The target was a DUF5615 domain-containing protein from Pseudomonadota.

Target sequence: MTESSRPAWLLDENFPEPAVAHLRASGWDVLAISDTHAALDDADVLSLALDEHRWLATFDRDFGDLIFHQKLPPPPLTLLLRVTSYGPEEPAQWIEQLFDQGQLHLGCFHIFDGRTVRRRPQVRVLG

Starting binder sequence: SREEYMRKFREALAEMTGEELRVLGEYIDIVRNHPEEVDEFEEIESFKALYKRYRRYMQYIAYYIKLLQ

Predicted structure:
């Protein structure tokens, strides 16, 4: 029996501790870079998310450049949170709401602005 | 807690140079008063440098901005 009908997440270093705790208390499998105190650069974060089959959630716009322009191998899903004002638990609430509403599509890069989400495929389809 | 978040915000300010503080102040003003300009401002190299250097503090800055609203 797997507890993961839900995806596992990797949360970059900007995620508030209360948001990390919220997701874990709700039963999500979460790896938070903030817990490790490791100084991983963005490429290392991408590689870790891919290697561990984790969906990546981040506030850092640089991941778009890494995936689309530098063409680094993407994780199964990327969620970019482009919100400039929020309380400590809101990022967890956004993740849960977007997931529960079916807004997070495997293979896509998502941009959430606080109200709506836009998405585009990360993987180039050849053929 | 609010007190912890404000302490961390002040800690970030204490580490910033005068130039970094001016860039942050401009960012906060744009987020509050000209939100339609936020996307453009975030592409400016001085802001990108600020964000990268103070990445771990950005959650506290976002909280401070929320308190101003």
């Amino acid at each position: 029996m797997t507890e993961s009908s839900r995806p596992a997440w990797l949360l970059d270093e900007n995620f508030p501790e209360p948001a990390v705790a919220h997701l874990r208390a709700s039963g999500w499998d979460v790896l938070a870079i903030s817990d490790t105190h490791a100084a991983l650069d963005d490429a290392d974060v991408l590689s870790l998310a891919l290697d561990e089959h984790r969906w990546l959630a981040t506030f850092d716009r640089d991941f778009g450049d890494l995936i689309f322009h530098q063409k680094l191998p993407p994780p199964p899903l990327t969620l970019l949170l482009r919100v400039t004002s929020y309380g400590p638990e809101e990022p967890a609430q956004w993740i849960e709401q977007l997931f529960d509403q079916g807004q997070l599509h495997l293979g896509c890069f998502h941009i959430f602005d606080g109200r709506t989400v836009r998405r585009r495929p990360q993987v180039r389809v050849l053929g | 807690s609010r007190e912890e978040y404000m302490r961390k915000f002040r800690e970030a300010l204490a580490e910033m140079t005068g130039e970094e503080l001016r860039v942050l102040g401009e960012y906060i003003d744009i987020v509050r008063n000209h939100p339609e300009e936020v996307d453009e401002f975030e592409e400016i190299e001085s802001f990108k440098a600020l964000y990268k250097r103070y990445r771990r503090y950005m959650q506290y800055i976002a909280y401070y901005i929320k308190l101003l609203q």

The structures and binding effects described here, however plausible, were computed rather than measured.

The first mutant combined the binder swaps Lys48→Arg and Met58→Trp, and it ranked higher than the starting design. Neither old helix 4 residue had touched the target consistently. Arg48 formed a salt bridge with target Asp62, despite lying near the positive Arg61, while Trp58 only grazed target Tyr86. Either swap could have helped, and both were kept in the parent, the best design so far.

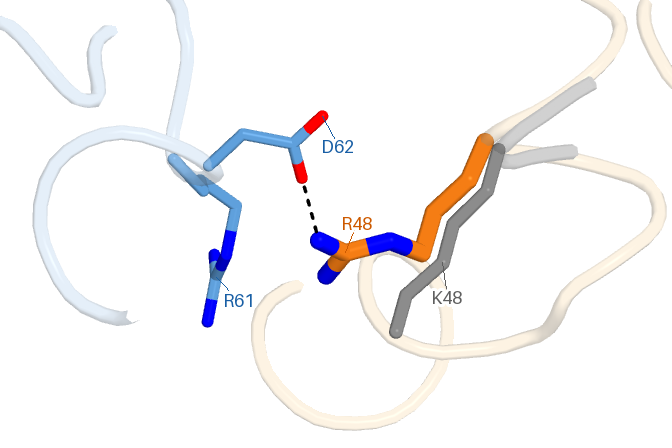
Lys48→Arg beside target Arg61 and Asp62, with the old side chain gray, the new one orange and target residues blue. In every panel, a dashed line is a polar contact in that particular model; the text counts only contacts that most of the models share.

Tyr51→Trp with Ala62→Ile gave a large predicted loss. Trp51 lay more firmly against target Phe59 and Asp60 than tyrosine had. Ile62 spread across target Thr84, Ser85 and Tyr86 but lost alanine's backbone hydrogen bond to Tyr86, suggesting that a branched side chain held the two backbones apart. The parent stayed unchanged.

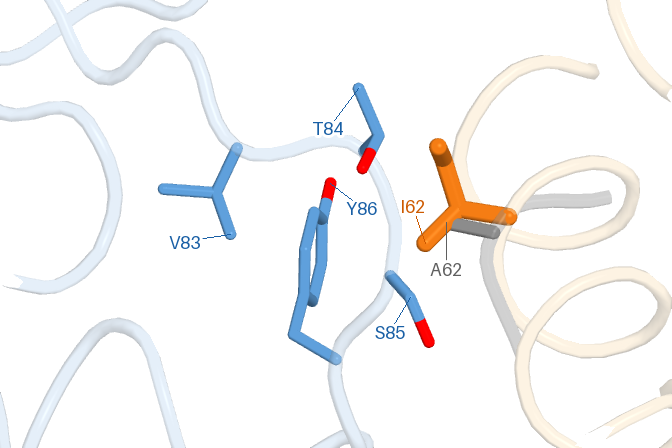
Ala62→Ile beside the target loop from Val83 to Tyr86.

With Tyr27→Phe and Glu42→Arg, computed binding went down. Phe27 firmed up a faint contact with target Thr84, but reversing the charge at binder position 42 removed a salt bridge to target Arg61. That probably outweighed any benefit from packing.

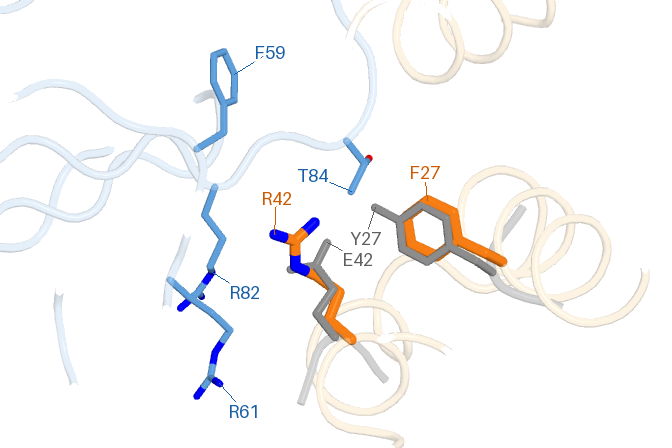
Glu42→Arg and Tyr27→Phe with target Phe59, Arg61, Arg82 and Thr84.

Pairing Glu42→Arg with Lys66→Tyr produced a mutant that ranked far lower. Arg42 put a positive charge against target Arg61, where glutamate had offered an opposite one. Tyr66 still rested on target Tyr86 and Gly87 but could not replace lysine's salt bridge to Glu90, so charge pairing suffered at both sites.

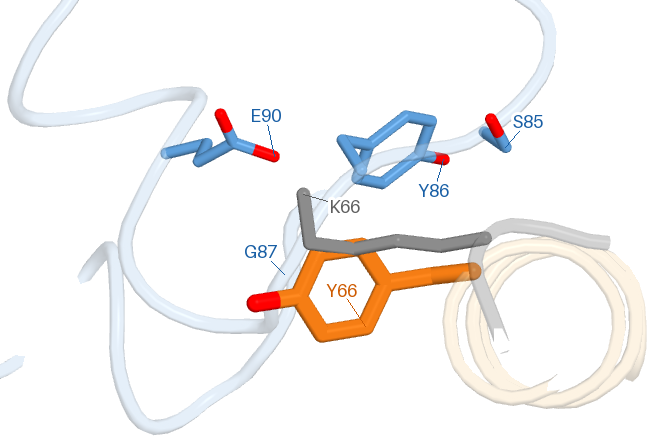
Lys66→Tyr near target Ser85, Tyr86, Gly87 and Glu90.

Lys52→Arg and Ala62→Leu were expected to reduce affinity greatly. In the parent, Lys52 paired with target Asp42, Asp60 and Asp62, and Ala62 sat against target Tyr86. The mutant could not be placed reliably, so its contacts were unknown. Since arginine preserved the charge, crowding by leucine seemed the likelier cause.

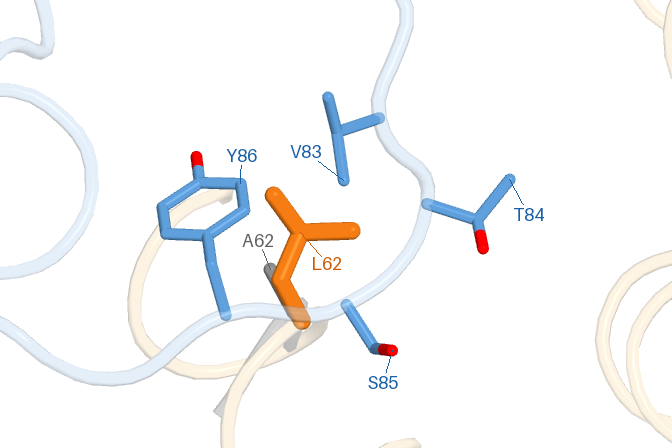
Ala62→Leu laid onto the parent's pose, beside target Val83 to Tyr86.

Next came Tyr5→Phe with Arg56→Val, a large predicted loss. Phe5 retained tyrosine's contact with target Pro88 and added Pro18. Val56 leaned on target Glu13, whereas arginine had only brushed Asn14. These contacts did not explain the loss, though removing a positive charge near an acidic residue may have mattered.

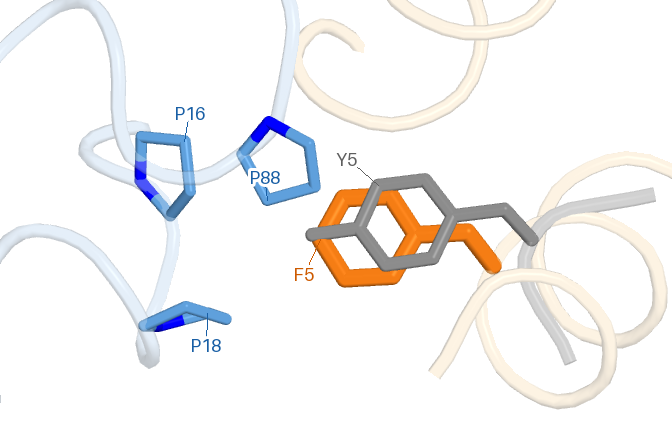
Tyr5→Phe with target Pro16, Pro18 and Pro88.

With Leu13→Val and Tyr51→Phe, computed binding went up. Binder position 13 made no lasting target contact either way. Phe51 settled against target Phe59 and Asp60, which tyrosine had only skimmed, perhaps because the ring fitted better without its hydroxyl. Binder Arg56 also gained a salt bridge to target Glu13. Both swaps passed into the new parent.

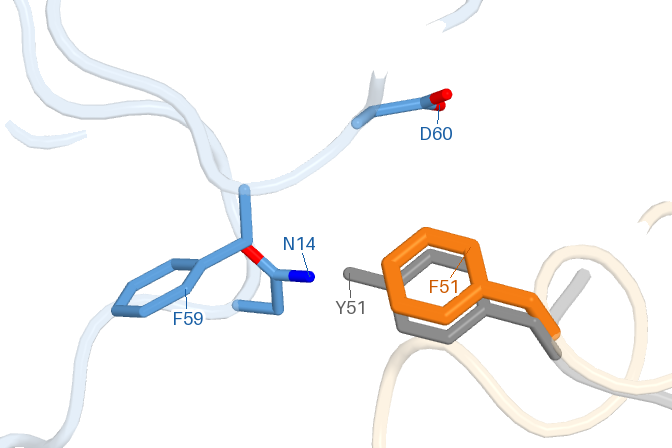
Tyr51→Phe beside target Asn14, Phe59 and Asp60.

The mutant carrying Glu43→Gln and Arg56→Asn ranked far lower than this parent. Each swap replaced a charge with a neutral amide, reducing the salt bridges to target Arg61 and Glu13, respectively, to glancing contacts. Polarity alone apparently could not substitute for charge at one or both sites.

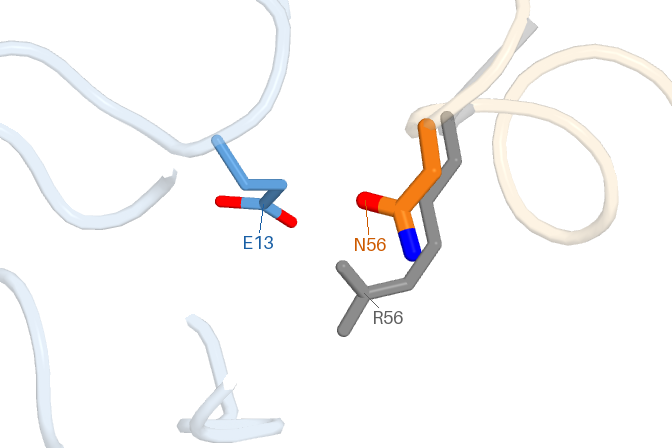
Arg56→Asn next to target Glu13.

Val38→Thr with Lys66→Phe sent computed binding sharply down. Binder position 38 remained at the fringe of target Thr84. Phe66 covered the same target loop as lysine but gave up the Glu90 salt bridge, and binder Ala62 lost its backbone hydrogen bond. As with tyrosine, a ring seemed a poor replacement for the charged tip.

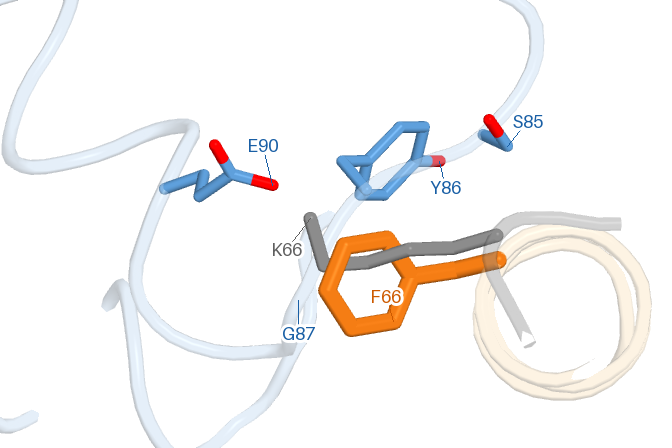
Lys66→Phe near target Ser85, Tyr86, Gly87 and Glu90.

Ala62→Ile and Ile65→Ala together brought a large predicted loss. The old residues had rested on target Tyr86 and Ser85, respectively, but no dependable binding arrangement emerged for the mutant. Every enlargement of Ala62 had now accompanied a steep fall, suggesting limited room there, although none was tested alone.

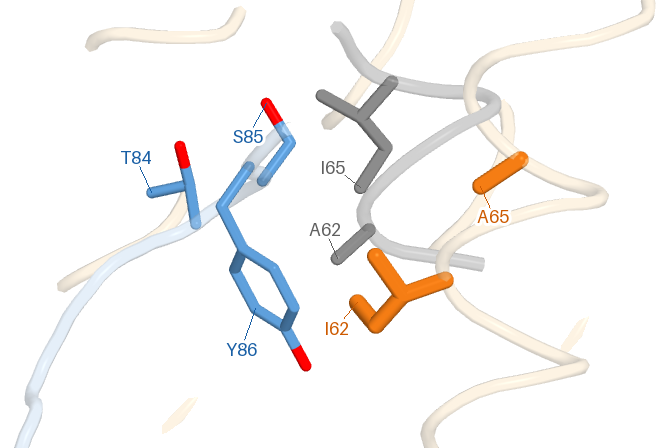
Ala62→Ile and Ile65→Ala with target Thr84, Ser85 and Tyr86.

Tyr63→Ile plus Ile65→Val was expected to reduce affinity substantially. Tyr63 had covered target Gly87 and Pro88, while isoleucine reached only Pro88. Val65 still touched target Ser85, but binder Tyr5 shifted from target Pro88 to Pro18. Aromatic rings stack well on proline, so losing this one may have unsettled the surrounding fit.

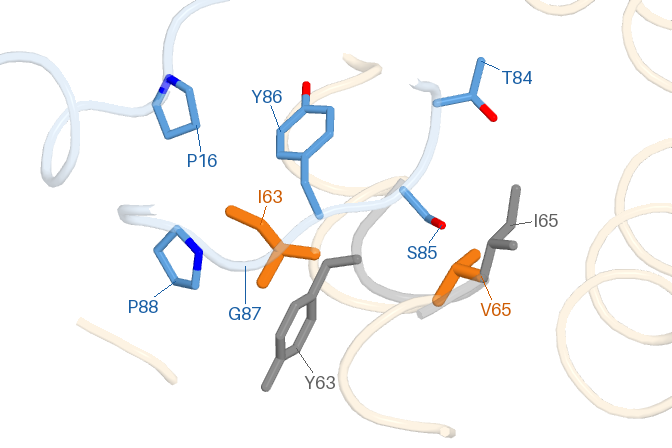
Tyr63→Ile and Ile65→Val with target Pro16 and the loop from Thr84 to Pro88.

Combining Glu42→Met with the reversion Trp58→Met gave a predicted loss. Met42 stayed against target Arg61 but lacked glutamate's salt bridges to Arg61 and Arg82, and binder Glu43 lost its own bridge. Either residue at binder position 58 scarcely reached target Tyr86, making the missing charge the more plausible explanation.

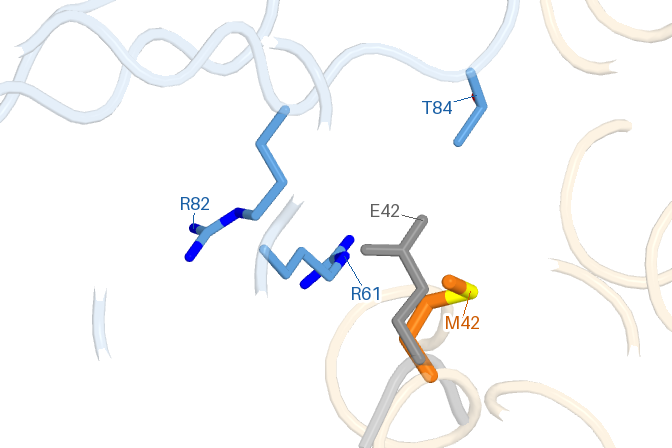
Glu42→Met beside target Arg61, Arg82 and Thr84.

A mutant with Tyr5→His and Val38→Tyr ranked lower. His5 kept the contact with target Pro88, and Tyr38 lay against target Arg82 and Thr84, reaching further than valine. Binder Arg48 stopped packing against target Arg61, but the contacts offered no clear cause.

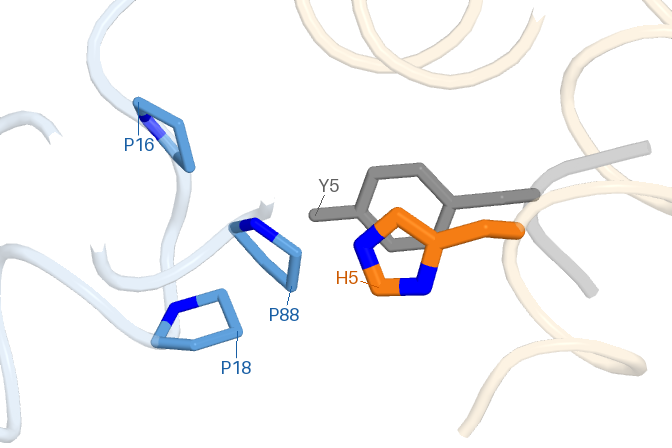
Tyr5→His with target Pro16, Pro18 and Pro88.

Tyr57→Ser with Gln59→His yielded a predicted gain. Binder position 57 had no persistent target contact before or after. His59 gave up glutamine's hydrogen bond to target Glu17 but kept Pro16 and added Tyr86, so its flat ring may have helped by spanning the two loops. This mutant became the parent.

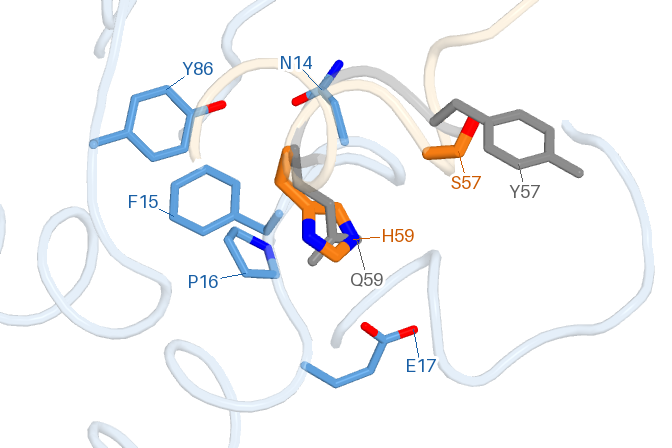
Gln59→His and Tyr57→Ser with target Asn14 to Glu17 and Tyr86.

After Glu42→Asp and Lys52→Ile, computed binding went down. The binder's shorter Asp42 still paired with target Arg61 but no longer with Arg82. Ile52 abandoned the target's cluster of Asp42, Asp60 and Asp62. Binder Arg48 and Arg55 picked up salt bridges within that cluster, apparently without fully compensating.

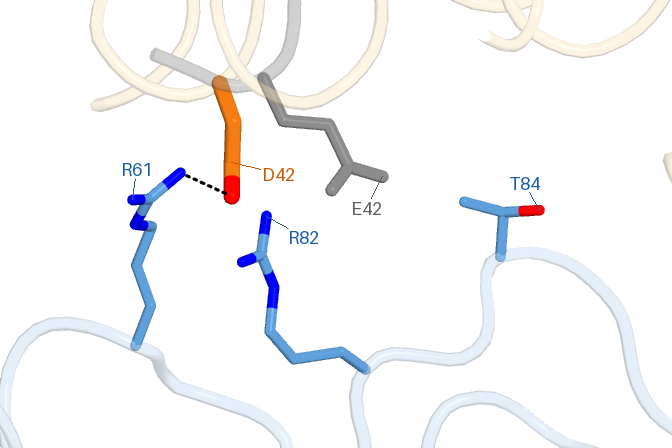
Glu42→Asp beside target Arg61, Arg82 and Thr84.

Arg48→Lys and His59→Leu were expected to reduce affinity. Lysine hardly reached target Asp62, arginine's salt-bridge partner, and leucine retained target Pro16 but lost Tyr86. Both changes fitted the earlier hints that arginine's reach and histidine's ring were useful, without separating their effects.

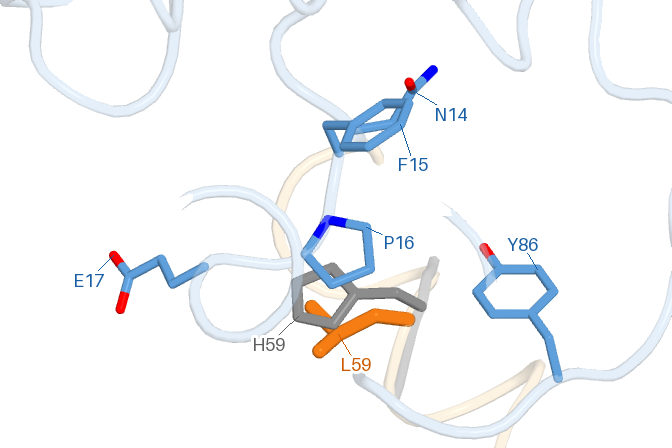
His59→Leu with target Asn14 to Glu17 and Tyr86.

Asp39→Trp with Ile65→Gln ranked about level with the parent. Trp39 traded a salt bridge to target Arg82 for packing against Arg61 and Arg82. Gln65 kept the contact with target Ser85 and added a hydrogen bond to the Thr84 backbone, while binder His59 lost touch with target Tyr86. These changes may have cancelled out, and neither swap was kept.

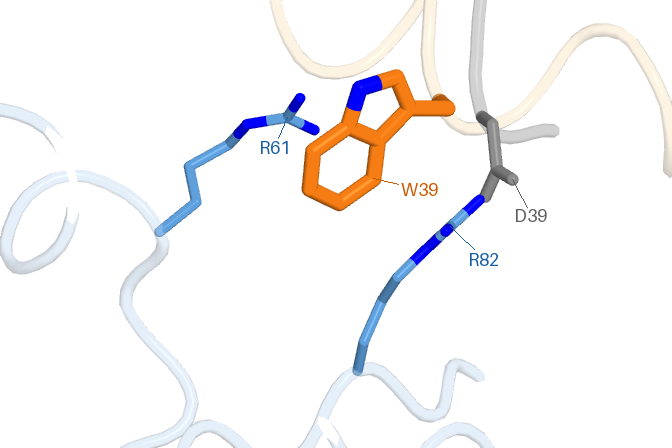
Asp39→Trp next to target Arg61 and Arg82.

Tyr27→His and Phe51→Met led to a large predicted loss. Binder position 27 still only grazed target Thr84. Met51 left target Phe59 and Asp60 for Thr84, and binder Asp39 lost its bridge to target Arg82. The rigid phenyl ring may have held the binder in register better than flexible methionine could.

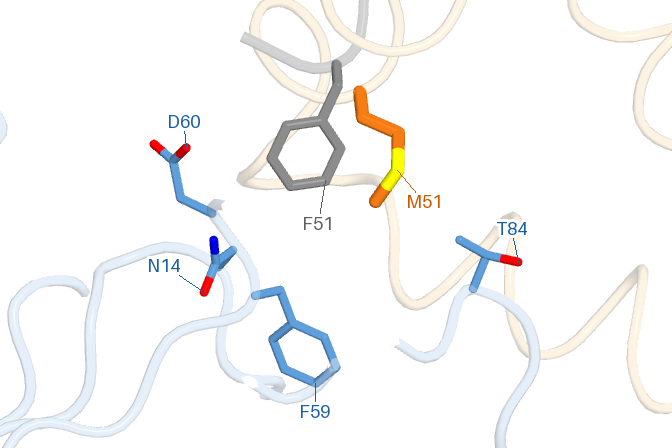
Phe51→Met with target Asn14, Phe59, Asp60 and Thr84.

The best design overall carried Leu13→Val, Lys48→Arg, Tyr51→Phe, Tyr57→Ser, Met58→Trp and Gln59→His. It ranked far higher than the start, and its interface was predicted with confidence.

Final binder sequence: SREEYMRKFREAVAEMTGEELRVLGEYIDIVRNHPEEVDEFEEIESFRALFKRYRRSWHYIAYYIKLLQ

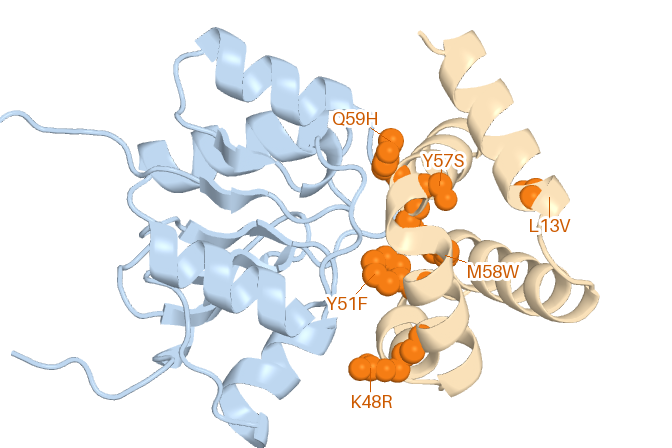
The whole final complex, with the target pale blue, the binder pale orange and side chains that differ from the start as orange spheres.

The predictions favored a binder that matched the target's charged patches, although paired swaps left each position's role an inference. On binder helix 3, Glu42 and Glu43 met target Arg61, with Glu42 long enough to reach Arg82 as well. Helix 4 supplied positive charges: Arg48 and Lys52 for the target's aspartate cluster, Arg55 and Arg56 for its Glu13, and Lys66 for its Glu90.

They also favored close packing on the target's loops, with binder Phe51 on target Phe59, His59 across target Pro16 and Tyr86, and Tyr5 and Tyr63 on target Pro88. A small Ala62 appeared to let the binder's backbone bond to that of target Tyr86. Binder positions 39 and 65 tolerated tryptophan and glutamine together. The changes to avoid, by these predictions, were enlarging Ala62, replacing the rings at 51, 59 or 63 with nonaromatic chains, and removing or reversing the charges at 42, 43, 52, 56 or 66.